Designing a minibinder for a TonB-dependent receptor plug domain

A loop proline sits at the heart of this site, just before a short strand and amid many lysines. The target is a TonB-dependent receptor plug domain-containing protein from Bacteroidota, and the binder is a 92-residue helical miniprotein. All structures here are predicted, and the verdicts on binding are computed from them rather than measured.

Target sequence: MRTPVIITVCLLMALPAFSQTRVVKGKITAFNRYPVQNVEVASKKTKSAVMTDSLGPFELVCSEKDVIVIKTKGFDPFDKRVTPTDDYVSANLIFKDSKNNREIVTGLGYIKPDQLSYALAHLADENNDFCNYSDIFTLLRTNFPELQQTGGTGGAAQGVYVRGQKSMSSNANNEAVYEVDGMIVKDISFVIPCNIASIKIMKSGGTTVYGTQAVNGVIIIKTKGH

Starting binder: MSEEERKREELDEELFDEVEYEMKSAGQFLFQLEEDPYDDDDLEDLLEEWEEIEKLFKKYEGKLSPERRERLKRRMEKLYERIERIIEKYGQ

This is the structural model for those sequences.
């Protein structure tokens, strides 16, 4: 193990001036649907912590700038920076599916066995952390390696393409078709990541139901509530 | 596989998963610093998370199989490179 070269920014921890605290509200779900109960939600700055219950919502005493941390067995960790304008946090925890983790999360009461069984059978594509992203294009770049993106600097529109489908022809539009909640759209920059329930990529071989527009693939976005 | 080998494999996987878990936590925090403005309090928090990962790895490295130990080392090196870039960017 290399010793990290951490320049100790020891600045002598200036004793913090008394800062105001406030309450941040939120909820913790799995698969965008089931409250995750019996887990600790903690503030890094105030060291306050609360436990979730069967209702799901929490209220946590935080600093104006803070980090909310949720760490529990069977799920990925969740860390969220909050600023003074953030007064609500929605955390959808990613379940790490294994036989052992199924036994852990149900045995410890984090999620009910019938809820988990239904979710694994029917809600697998809602096992995501999309709400943790600030924009749709970063979300797509990070979560869908089969996509490539170009443009998007200084107000230029970003193009999203299925890998391996670029054309050198100036007359060819190789951009994928976007569908949001059943409607074909030309632009997805308006889609707020935290409103996304699921994303599905359909490659051209399976997209004939969308007609000739879909020869380059289809990006299907379903928002929460649909 | 003998019972002893099964128990050793289960422990090996368990220890690996614990270090991986902490690295995922730090990676999520680091991702937010890579995408949004940050300050020296954020850097202090990031460095504290890194120190916890190093402590945990040191605690477990002698108990991990060589294959899992090397995988963790490589992933830790990649995470540290990202942390270094954040520290360098802040100093500019």
């Amino acid at each position: 193990m290399r010793t990290p070269v951490i320049i100790t920014v020891c600045l002598l921890m200036a004793l913090p001036a008394f800062s105001q605290t406030r309450v941040v509200k939120g909820k913790i779900t799995a698969f965008n649907r089931y409250p995750v109960q019996n887990v600790e939600v903690a503030s890094k700055k105030t060291k306050s912590a609360v436990m979730t219950d069967s209702l799901g919502p929490f209220e946590l005493v935080c600093s104006e700038k803070d980090v909310i941390v949720i760490k529990t067995k069977g799920f990925d960790p969740f860390d969220k920076r909050v600023t003074p304008t953030d007064d609500y946090v929605s955390a959808n925890l990613i379940f790490k599916d294994s036989k052992n983790n199924r036994e852990i999360v149900t045995g410890l009461g984090y999620i009910k066995p019938d809820q988990l069984s239904y979710a694994l059978a029917h809600l697998a594509d809602e096992n995501n952390d999309f709400c943790n992203y600030s924009d749709i294009f970063t979300l797509l770049r990070t979560n869908f390696p089969e996509l490539q993106q170009t443009g998007g600097t200084g107000g230029a529109a970003q193009g999203v393409y299925v890998r391996g489908q670029k054309s050198m022809s100036s007359n060819a539009n190789n951009e994928a078709v976007y569908e949001v909640d059943g409607m074909i759209v030309k632009d997805i920059s308006f889609v707020i990541p935290c409103n996304i329930a699921s994303i599905k990529i359909m490659k051209s071989g399976g997209t004939t139901v969308y007609g000739t527009q879909a020869v380059n693939g289809v990006i299907i976005i379903k928002t929460k509530g649909h | 596989m003998s019972e002893e080998e099964r128990k050793r494999e289960e422990l090996d996987e368990e220890l690996f998963d614990e270090v991986e878990y902490e690295m995922k936590s730090a990676g999520q925090f680091l991702f937010q610093l890579e995408e949004d403005p940050y300050d020296d309090d954020d850097l202090e928090d990031l460095l504290e998370e890194w120190e916890e990962i190093e402590k945990l790895f040191k605690k477990y490295e002698g108990k991990l199989s060589p294959e899992r130990r090397e995988r963790l080392k490589r992933r830790m090196e990649k995470l540290y490179e990202r942390i270094e870039r954040i520290i360098e960017k802040y100093g500019q």

The binder's first helix lies across the target's Pro77 and the strand from Phe78 to Arg81, while its acidic second helix faces target lysines. Each mutant is compared with the baseline, the best design so far.

What does F29E/F57L do to the starting design?

Prediction: The pair is harmful. Binder Phe29 rests against target Val67 and Arg81. Glutamate trades that packing for a salt bridge to Lys44 and sits near the target's Asp79, probably a poor exchange. Binder position 57 has no steady contact either way, though its substitution may contribute.

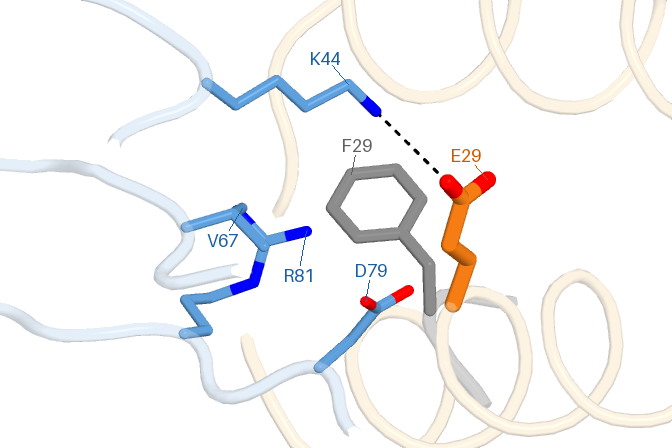
F29E near target Lys44, Val67, Asp79 and Arg81, with the old side chain gray, the new one orange and target residues blue. Dashes in these pictures mark polar contacts in a single prediction; the text counts only contacts that most of the models share.

How does Y21F/F31N fare?

Prediction: It comes out ahead and becomes the baseline. Binder Phe21 loses tyrosine's hydrogen bond to the target's Thr72 backbone but still packs against Lys71, Asp76 and Pro77. Binder Asn31 gives up target Thr138 and adds a hydrogen bond to Tyr133, while binder Glu35 gains hydrogen bonds to target Ser134. Either substitution could supply the gain.

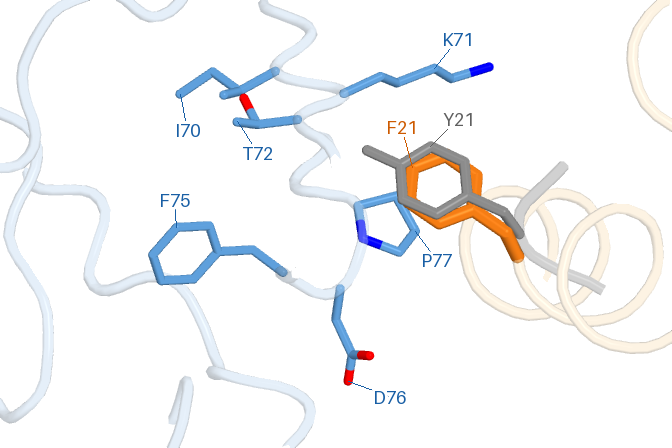
Y21F beside target Lys71, Thr72, Asp76 and Pro77.

What about F29L?

Prediction: Leucine improves binding and is carried forward. It keeps the ring's contact with target Val67 and touches Asp79 in place of Arg81. Together with the glutamate mutant, this suggests that the spot suits a compact, nonpolar side chain.

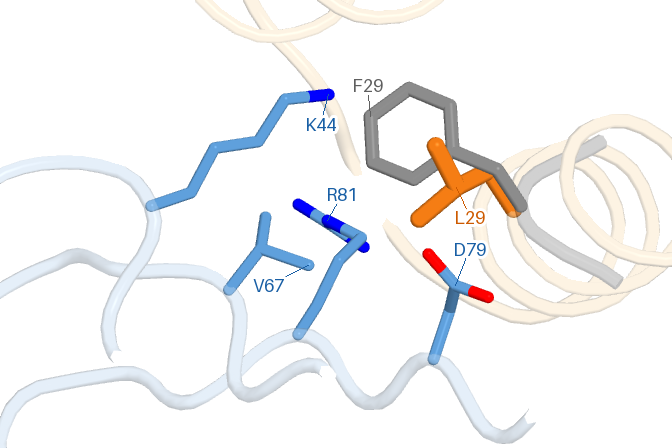
F29L among target Lys44, Val67, Asp79 and Arg81.

Does L33A/E49D change anything?

Prediction: The pair is harmless but no better, so the baseline stays. Binder Ala33 no longer reaches target Arg81, although binder Asp36 and Tyr38 pick up contacts there, perhaps compensating. Binder Asp49 keeps the salt bridge to target Lys44 and lies clear of Asp79.

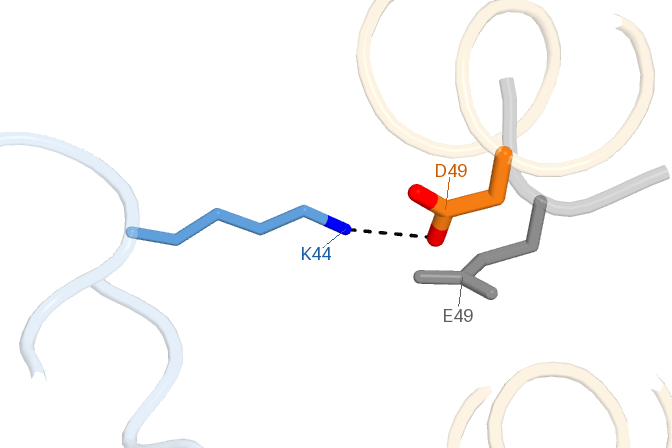
E49D with target Lys44.

What follows from G27N/N31V?

Prediction: This mutant is helpful and takes over as the baseline. Where glycine had no steady contact, binder Asn27 hydrogen-bonds to the target's Thr142 backbone and lies against Pro145. Binder Val31 leaves target Tyr133 to pack on Arg141, and binder Glu35 now engages target Thr138 and Arg141. A fuller grip on this target helix plausibly explains the gain, which belongs to the pair.

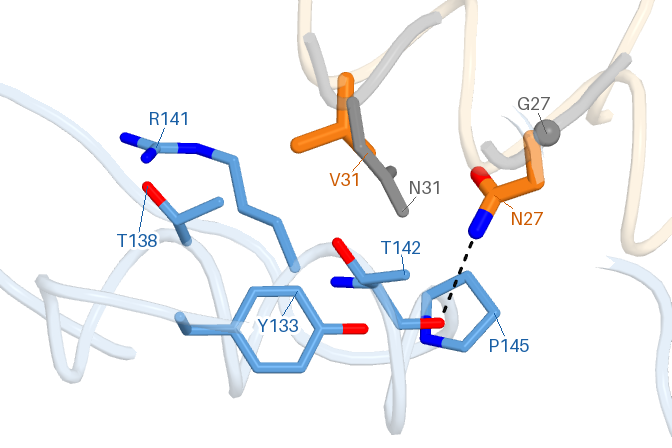
G27N/N31V by target Tyr133, Thr138, Arg141, Thr142 and Pro145.

Does E14Q matter?

Prediction: Binding is about the same, and the baseline stands. Binder Glu14 only grazes target Lys73, and glutamine makes no lasting contact, so the charge apparently contributes little.

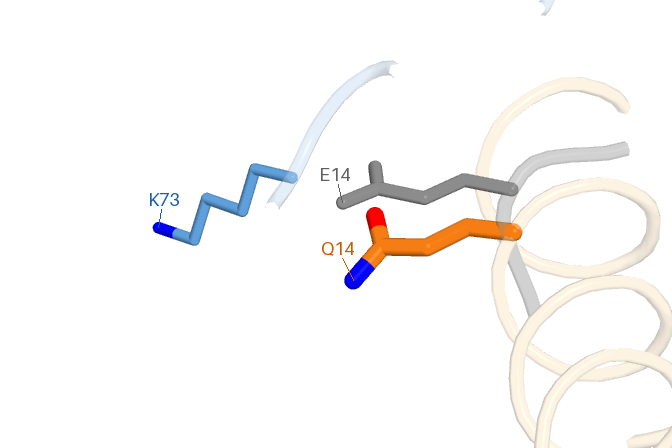
E14Q near target Lys73.

What is the effect of F21E?

Prediction: It impairs binding and is dropped. Binder Glu21 gains a salt bridge to target Lys96 and still touches Pro77, but loses the ring's packing on Lys71 and Asp76. Binder Lys24 also slips off that proline. An exposed ion pair seems unable to replace a broad nonpolar face.

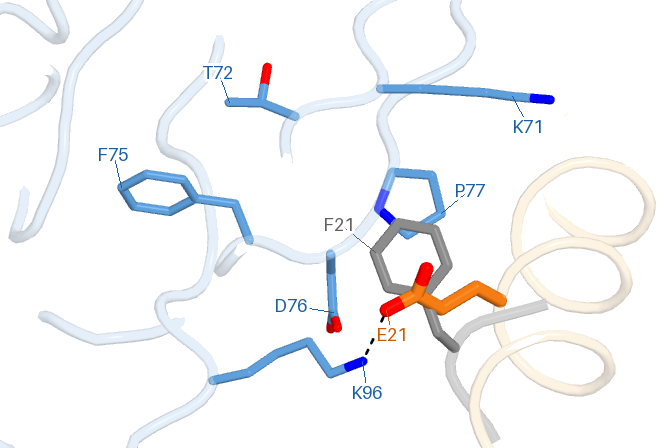
F21E with target Lys71, Asp76, Pro77 and Lys96.

How does E48N/E49D compare?

Prediction: It draws level with the baseline and is not kept. Binder Asn48 loses the salt bridge to target Lys44. The shorter Asp49 still holds that lysine but lets go of target Lys71. The acids of the second helix appear partly redundant.

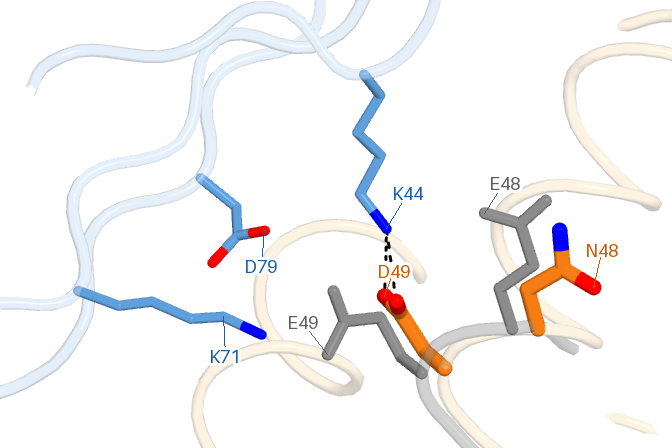
E48N/E49D facing target Lys44, Lys71 and Asp79.

What happens with F21L/Q28K?

Prediction: The mutant falls far behind and is discarded. The binder shifts, and its Leu21 leaves target Asp76 for Phe78 and Asp79 while retaining Lys71 and Pro77. Binder Lys28 gains a salt bridge to Asp79 but loses glutamine's hydrogen bond to the Pro77 backbone. Binder Lys24 also loses its packing on this target loop. Either substitution might have unseated the helix.

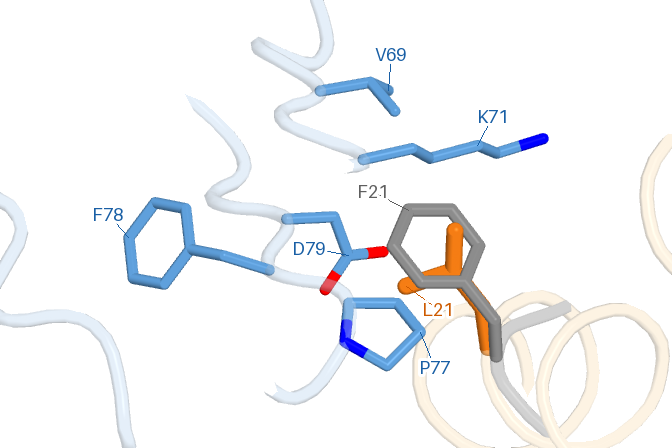
F21L with target Lys71, Pro77, Phe78 and Asp79, the old binder laid onto the new pose.

What does E14A do?

Prediction: Alanine is harmless, leaving the baseline unchanged. As with glutamine, the faint contact with target Lys73 disappears, which suggests that binder position 14 lies outside the working interface.

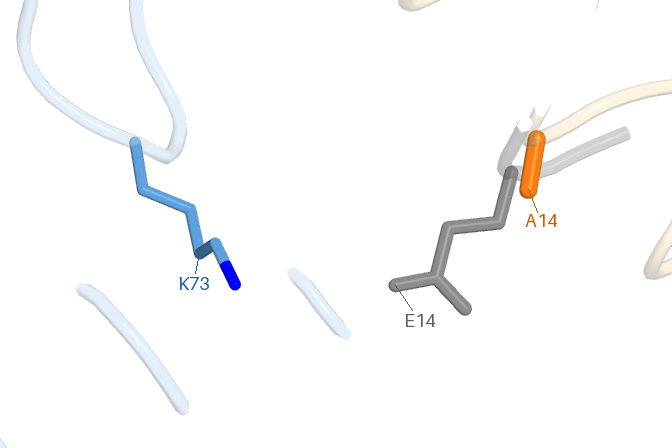
E14A near target Lys73.

What comes of E22Q?

Prediction: It makes no real difference and is not adopted. Binder Glu22's salt bridge to target Lys71 becomes a hydrogen bond, so a neutral polar partner of the same length seems sufficient.

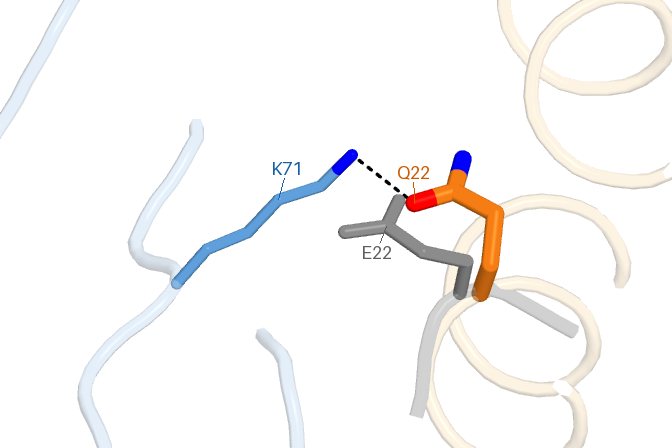
E22Q beside target Lys71.

Where does N27D/P37M land?

Prediction: It lands far behind, and the baseline holds. Binder Asp27 loses target Thr142 and Pro145, while binder Val31 loses its packing on target Arg141. Unlike asparagine, charged aspartate cannot donate a side-chain hydrogen bond to a backbone carbonyl, a likely cause. Binder Met37 preserves the backbone bond to target Arg81, but removing proline could also loosen the binder's loop.

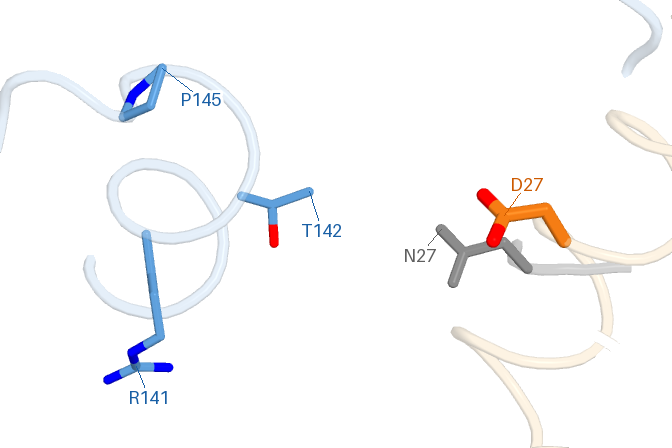
N27D by target Arg141, Thr142 and Pro145.

Does D45N alter binding?

Prediction: The substitution is neutral and is left out. Binder Asn45 still touches target Lys44 but loses Val67 and the salt bridge to target Lys45. Binder Asp41 takes over that bridge, which may cushion the loss.

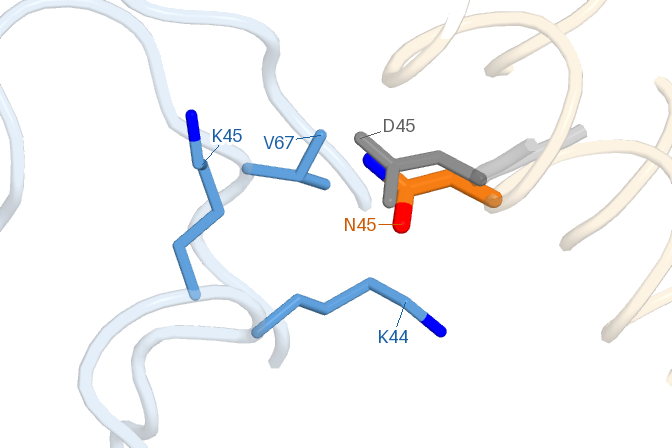
D45N with target Lys44, Lys45 and Val67.

How does E22W/S25Y turn out?

Prediction: It is very harmful and is set aside. Binder Trp22 replaces the salt bridge to target Lys71 with packing. Binder Tyr25 spreads over target Lys71, Pro77 and Asp79 but loses serine's hydrogen bond to Asp79. The second helix also sheds contacts, so the added bulk may prevent close seating.

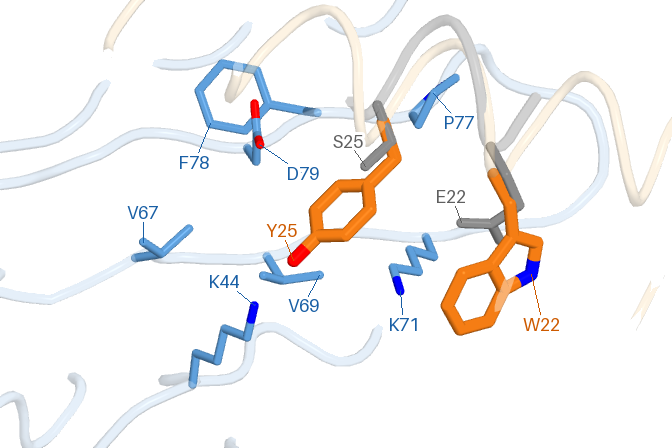
E22W/S25Y against target Lys71, Pro77 and Asp79.

What about F21Y/Q32Y?

Prediction: Binding is greatly impaired, so neither substitution is kept. Binder Tyr21 regains its hydrogen bond to the target's Thr72 backbone. Binder Tyr32 retains the backbone bonds to target Asp79 and Arg81 and adds packing on Lys80 and Arg81. However, binder Leu33 and Pro37 lose hold of Arg81. Crowding is possible, but the contacts do not clearly explain so large a drop.

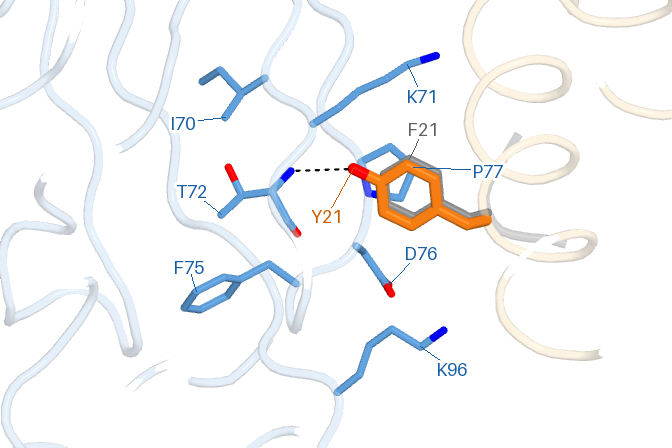
F21Y beside target Lys71, Thr72, Asp76 and Pro77.

What does S25T/E49L bring?

Prediction: It comes out far behind and is not retained. In the baseline, binder Ser25 nestles against target Pro77 and Asp79, and binder Glu49 pairs with target Lys44 and Lys71. The mutant cannot be placed reliably, so its contacts are unknown. Threonine's extra methyl might crowd the site, and leucine cannot form salt bridges, but both explanations are tentative.

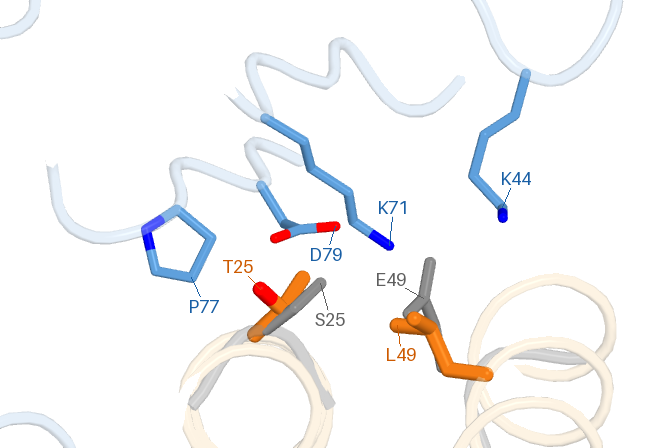
S25T/E49L laid onto the earlier design's pose, with target Lys44, Lys71, Pro77 and Asp79.

What is the result of Q32N/L33M?

Prediction: The pair impairs binding severely, and the baseline remains. Binder Asn32 touches target Arg81 but loses glutamine's hydrogen bonds to the Asp79 and Arg81 backbone, probably because it is too short. Binder Met33 only brushes Arg81. Since a mutant with Ala33 is tolerated, position 32 is the likelier cause, though it is not isolated.

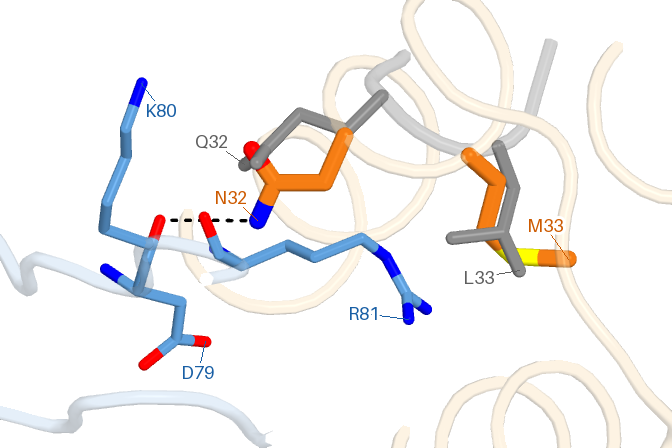
Q32N/L33M along target Asp79, Lys80 and Arg81.

The best design overall carries Y21F/G27N/F29L/F31V. It is predicted to bind far better than the start, with a confidently modelled interface.

Final binder: MSEEERKREELDEELFDEVEFEMKSANQLLVQLEEDPYDDDDLEDLLEEWEEIEKLFKKYEGKLSPERRERLKRRMEKLYERIERIIEKYGQ

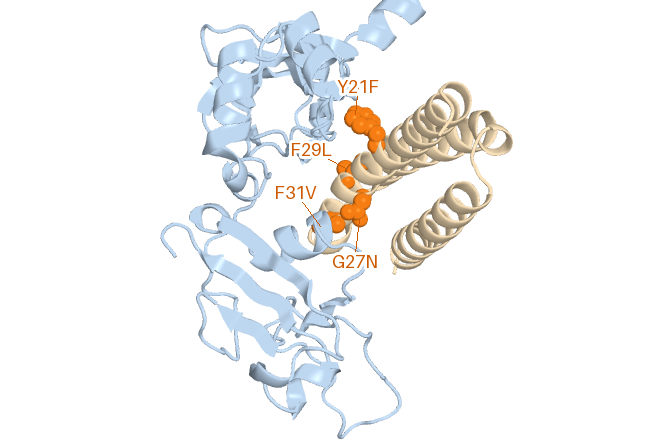
The whole final complex, with the target pale blue, the binder pale orange and side chains that differ from the start as orange spheres.

The predictions favor a binder with an aromatic ring at position 21 over target Lys71, Asp76 and Pro77, and a leucine at 29 against target Val67. Along the target's 77–81 stretch, they favor a small serine at binder position 25 and glutamines at 28 and 32 that reach the backbone. Binder Asn27 and Val31, supported by Glu35, suit the target's surface from Thr138 to Pro145. Apart from Leu29 and the need to keep Phe21 over glutamate, these preferences rest on paired substitutions.

There is more modelled freedom at binder position 14, in a polar partner for target Lys71 at 22, and among the second helix's acids, provided some still face the target's lysines. The predictions argue against trading nonpolar packing for charge at binder positions 21 and 29 and, less certainly, against an acid at 27, added bulk at 22 and 25, or replacing either glutamine at 28 and 32.